Side-chain preferences of a nanobody against tRNA(adenine(34)) deaminase

A helical glutamate, lying close to a histidine and a cysteine, marks the polar end of a binding site on tRNA(adenine(34)) deaminase from Pseudomonadota. The rest of the site offers valine, proline, glycine and aromatic surfaces on helices and loops. All structures here are computed, and each effect on binding is a judgement drawn from how a predicted interface was rated, with nothing measured.

The target sequence is: MASVLCPRRALGVQDHPQAIWYESALAMRRLAESWGDQPYGAVLVQGSAIIGNGPSRVVKNGNPDAHAEREAIRDAVATVGAEAVRGSVLYSTSRPCYTCERAAAKAGVARMYFGPALQDAGVPGGG

The starting nanobody sequence is: EVQLVESGGGLVKPGGSLRLSCAASGFTFSSYNMVWFRQAPGKEREFVSAIKRDGKIYYADSVKGRFTISRDNAKNSLYLQMNSLRAEDTAVYYCVTASRRGRIITFYWGQGTLVTVSS

Numbering runs sequentially along each chain and follows no antibody scheme. In the starting model, Arg103 of the binder's CDR3 reaches that glutamate, target Glu69, while Arg100, Ile105 and Phe107 of the same loop meet the neighbouring surface. Lys52 and Tyr58 of CDR2 lie against target Gly36, and framework residues Phe37, Phe47 and Trp109 cover the target from Val59 to Gly62. Each variant is made from the working design, the best so far, and compared with it.

In our computational screen, serine in place of binder Arg103 is predicted to weaken binding greatly. The arginine forms a salt bridge with target Glu69, rests on Tyr40, and hydrogen bonds to Ser94 and the backbone of Arg95, with a further backbone hydrogen bond to His67. The serine variant has no reliable pose, plausibly because a short, neutral side chain supplies neither the reach nor the charge.

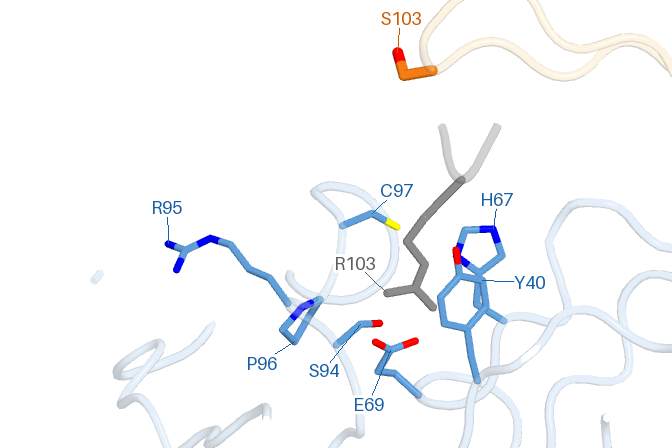
Serine (orange) in place of binder Arg103 (gray), laid onto the earlier pose, with target residues including Tyr40, His67 and Glu69 in blue. Dashes in these pictures mark polar contacts in a single prediction; the text goes by what most predictions agree on, which may be fewer bonds.

Carrying histidine in place of Tyr58 in CDR2, the binder is predicted to bind less well than the working design. The tyrosine lies across target Ser34, Trp35 and Gly36, where a helix gives way to a loop. The smaller, more polar histidine ring may cover this surface less well, although its modelled placement is too uncertain to tell.

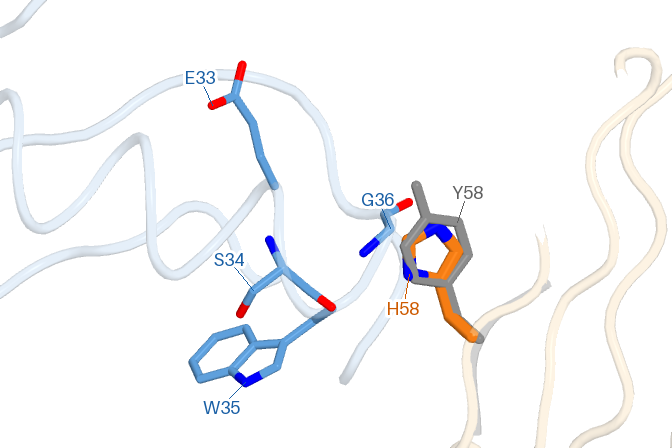
Histidine in place of binder Tyr58, beside target Ser34, Trp35 and Gly36.

The variant with threonine in place of binder Tyr58 is dropped, with far worse predicted binding. No dependable arrangement of the complex emerges. A hydroxyl on a short side chain seems a poor substitute for a broad ring against target Ser34 to Gly36.

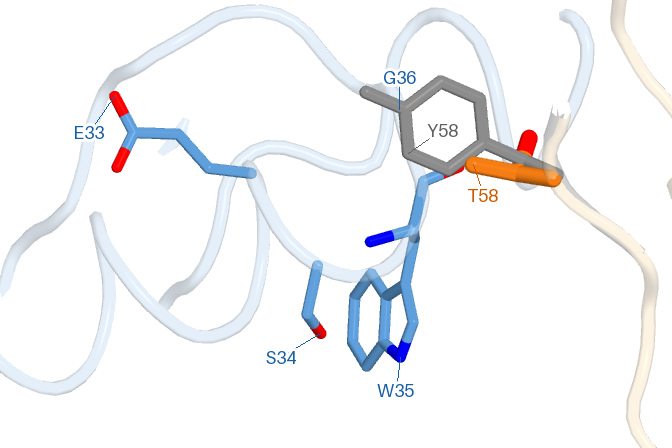
Threonine in place of binder Tyr58, overlaid on the earlier pose near target Glu33 to Gly36.

The screen predicts that leucine in place of Arg100 in CDR3 leaves binding about the same. The arginine hydrogen bonds to target Gln38 and Tyr40, whereas leucine only grazes Gln38. Those bonds therefore appear to bring little net benefit. With nothing gained, the working design keeps its arginine.

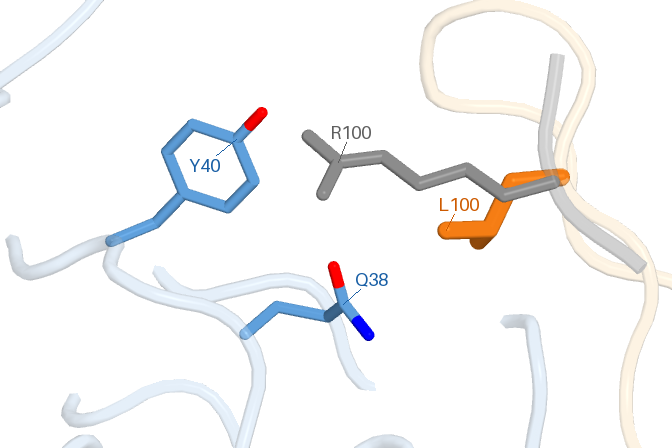
Leucine in place of binder Arg100, with target Gln38 and Tyr40.

With asparagine in place of Phe107 in CDR3, the binder is severely impaired in predicted binding. The phenyl ring sits against target Val58, Gly62, Asn63 and Pro64. The variant cannot be placed with confidence, and a small polar amide probably forfeits much of that nonpolar packing.

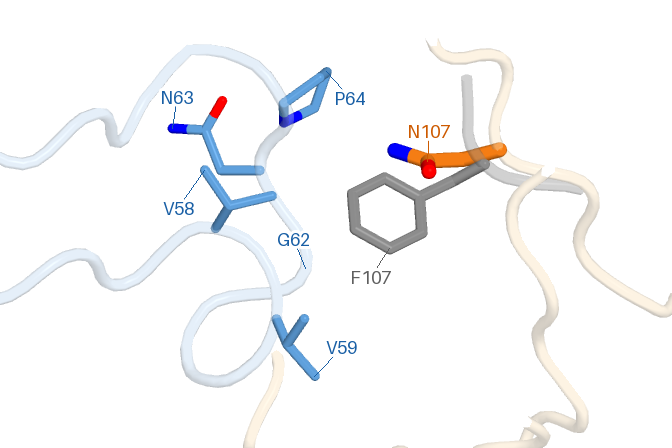
Asparagine in place of binder Phe107, laid onto the earlier pose by target Val58, Gly62, Asn63 and Pro64.

The variant with glutamine in place of binder Arg103 is set aside, as it is expected to bind far worse. Glutamine is longer than serine and can donate hydrogen bonds, yet it too yields no trustworthy pose. Neither can form the salt bridge to target Glu69, which suggests that polarity alone is insufficient here.

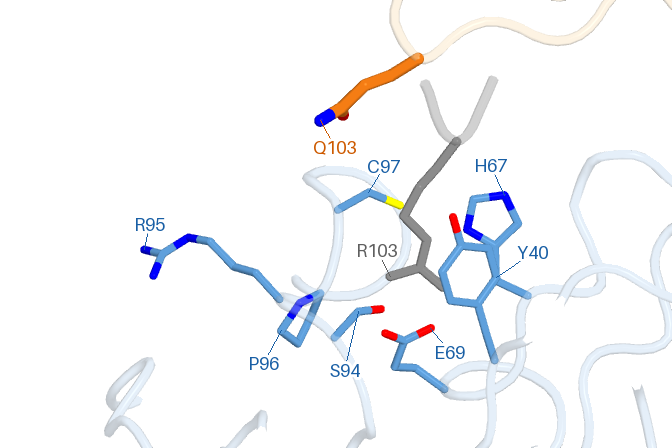
Glutamine in place of binder Arg103, overlaid on the earlier pose among target Tyr40, His67, Glu69 and Ser94.

In the screen, leucine in place of binder Tyr58 is predicted to weaken binding sharply. The model no longer settles on a clear binding geometry. Target Ser34, Trp35 and Gly36 apparently need more than a hydrophobic partner, perhaps the flat face that tyrosine presents.

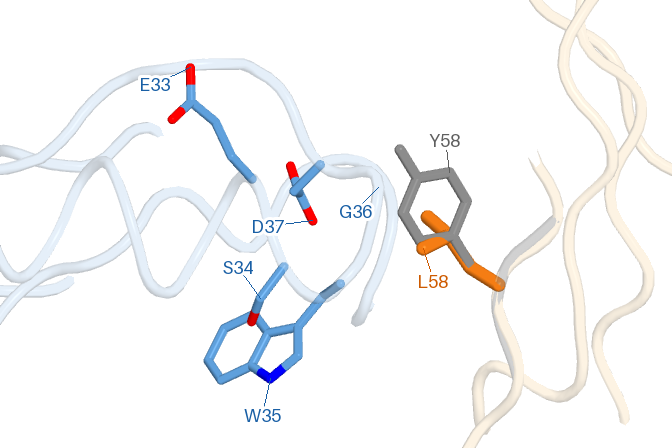
Leucine in place of binder Tyr58, laid onto the earlier pose along target Glu33 to Asp37.

Carrying tyrosine in place of Phe107, the binder falls far below the working design in computed binding. The substitution adds only a hydroxyl, but the pose becomes unreliable. The surface formed by target Val58 and Gly62 to Pro64 may lack room or a partner for that group. As with asparagine, added polarity seems poorly tolerated.

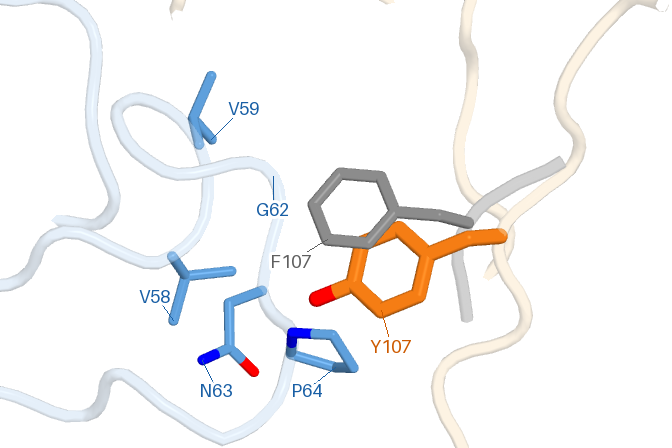
Tyrosine in place of binder Phe107, superposed on the earlier pose with target Val58 and Gly62 to Pro64.

The variant with valine in place of binder Tyr58 is discarded, its predicted binding far worse and its pose uncertain. Valine is probably too short to span target Ser34 to Gly36. Histidine, the only aromatic replacement among these, costs the least, which supports a preference for a flat ring.

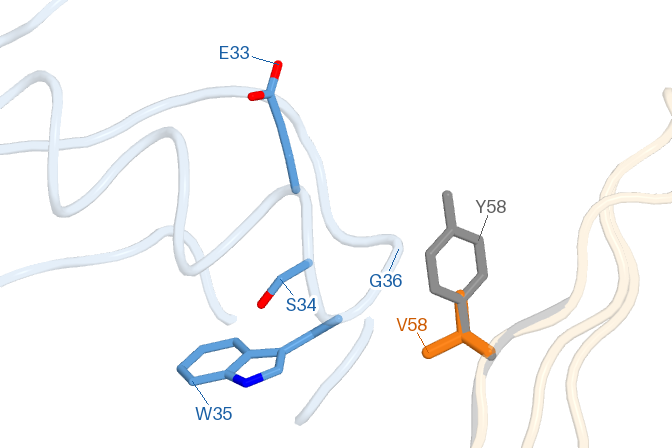
Valine in place of binder Tyr58, laid onto the earlier pose beside target Ser34, Trp35 and Gly36.

Our screen predicts that threonine in place of binder Arg100 strengthens binding. The hydrogen bonds to target Gln38 and Tyr40 disappear, and threonine merely brushes Gln38. Leucine does the same without benefit, so the contacts do not explain the gain, though a small polar residue may better suit the loop. Thr100 enters the working design.

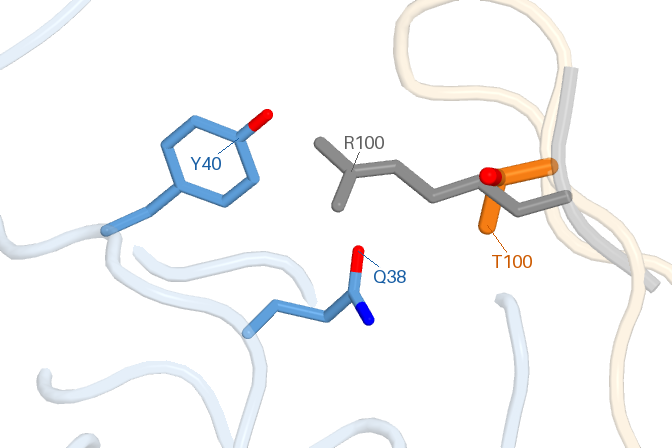
Threonine in place of binder Arg100, with target Gln38 and Tyr40.

With valine in place of Ile105 in CDR3, the binder improves on the working design in predicted binding. Isoleucine contacts target Gln38 and Val58, while valine retains only Val58. Removing a methylene while keeping a branched nonpolar side chain might let the loop seat more comfortably, but the contacts alone give no reason for the improvement. Val105 is carried forward.

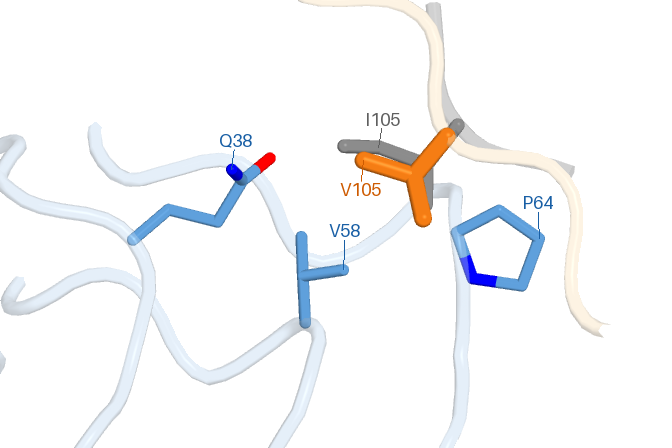
Valine in place of binder Ile105, near target Gln38, Val58 and Pro64.

The variant with tyrosine in place of Ala98 in CDR3 is kept, with far better predicted binding. Alanine makes no steady contact with the target, whereas tyrosine reaches target Val59, and binder Val105 now also rests against target Gln38. The ring probably fills space that the methyl group leaves empty and may steady the neighbouring part of the loop.

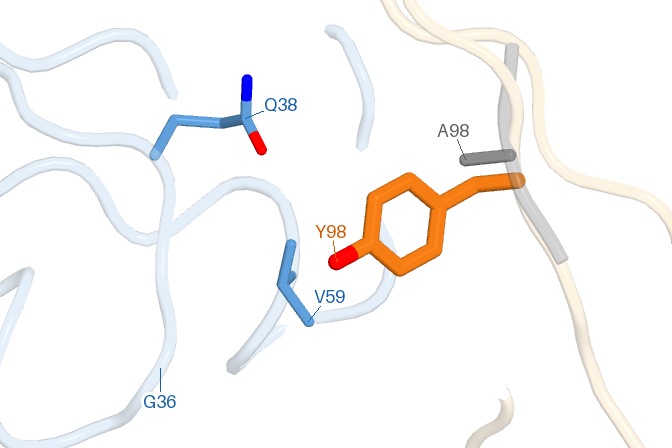
Tyrosine in place of binder Ala98, with target Gly36, Gln38 and Val59.

In the screen, tryptophan in place of binder Tyr98 is predicted to weaken binding. Tryptophan preserves the contact with target Val59 and adds a hydrogen bond to Gln38, so the loss is not evident from the contacts. The space may suit a single ring, with alanine too small and the indole too bulky. Tyr98 stays.

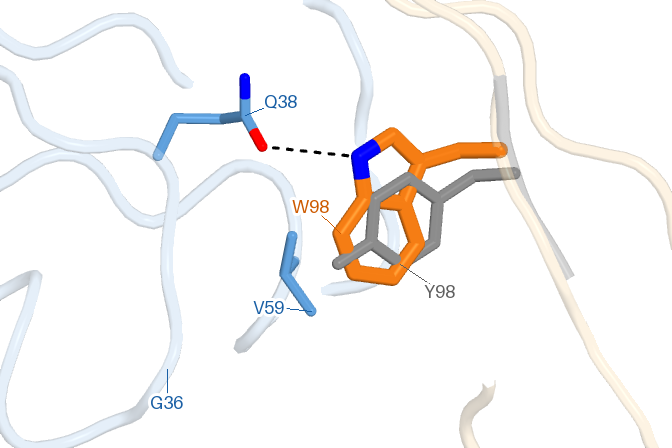
Tryptophan in place of binder Tyr98, with target Gly36, Gln38 and Val59.

Carrying tyrosine in place of Arg103, the binder is impaired in modelled binding relative to the working design. The backbone hydrogen bond to target His67 survives, and the ring leans on His67 and Cys97. However, the salt bridge to target Glu69, the packing on Tyr40 and the bond to the Arg95 backbone are lost, and binder Val105 loses target Gln38. Aromatic packing seems unable to make up for the charged group, and Arg103 is retained.

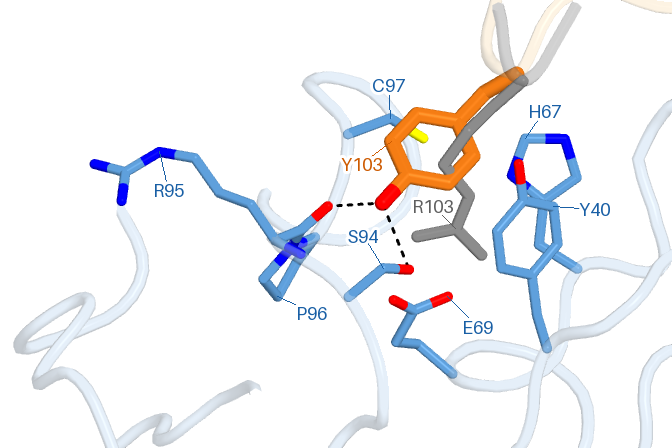
Tyrosine in place of binder Arg103, among target Tyr40, His67, Glu69 and Cys97.

The variant with leucine in place of binder Thr100 brings no clear gain or loss in predicted binding. Leucine packs against target Gln38, which threonine only skims, but binder Val105 gives up its own contact with that residue. The two changes may offset each other, and the working design keeps threonine.

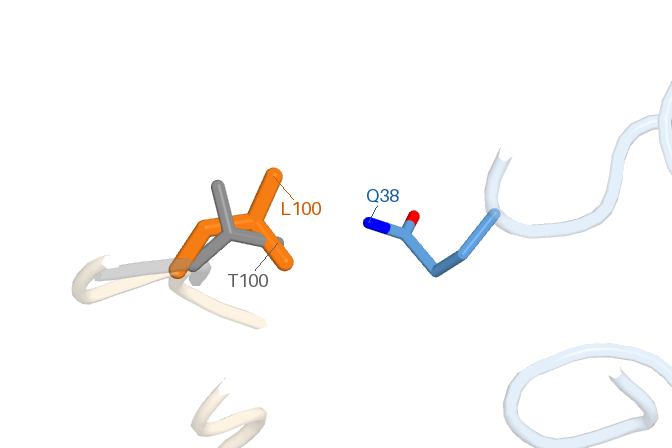
Leucine in place of binder Thr100, beside target Gln38.

The best design overall has tyrosine in place of Ala98, threonine in place of Arg100 and valine in place of Ile105. It is predicted to bind far better than the starting nanobody, and its interface is modelled with confidence.

Its sequence is: EVQLVESGGGLVKPGGSLRLSCAASGFTFSSYNMVWFRQAPGKEREFVSAIKRDGKIYYADSVKGRFTISRDNAKNSLYLQMNSLRAEDTAVYYCVTYSTRGRIVTFYWGQGTLVTVSS

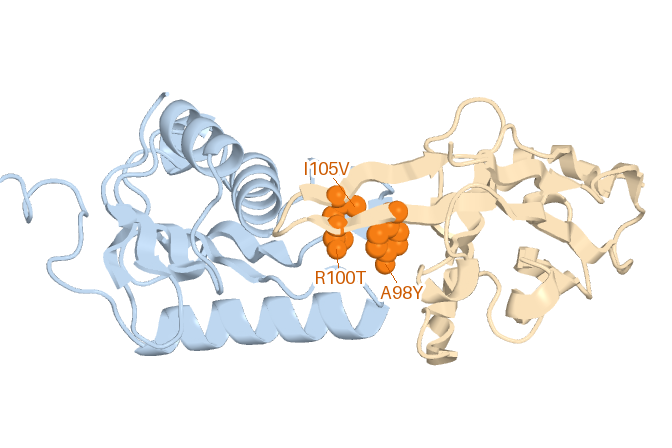
The whole final complex, with the target in pale blue, the binder in pale orange, and binder Tyr98, Thr100 and Val105 as orange spheres.

Against this target, the predictions favor a charged anchor supported by well-fitted aromatic rings. Binder position 103 calls for arginine, long and positive enough to pair with target Glu69. Position 58 prefers tyrosine over target Ser34 to Gly36, position 107 phenylalanine against target Val58 and Gly62 to Pro64, and position 98 tyrosine on target Val59. Valine is preferred to isoleucine at 105. Position 100 is more permissive: threonine outperforms arginine, and leucine roughly matches threonine once Tyr98 and Val105 are present. Binder Lys52, Phe37 and Phe47 complete the modelled interface, but their preferences are untested.

The predictions argue against neutral residues at binder position 103, smaller and especially nonaromatic ones at 58, polar groups at 107, and either alanine or tryptophan at 98. They also give no reason to pursue hydrogen bonds to target Gln38, since the designs fare better with Thr100 and Tyr98 than with the arginine and tryptophan that form them.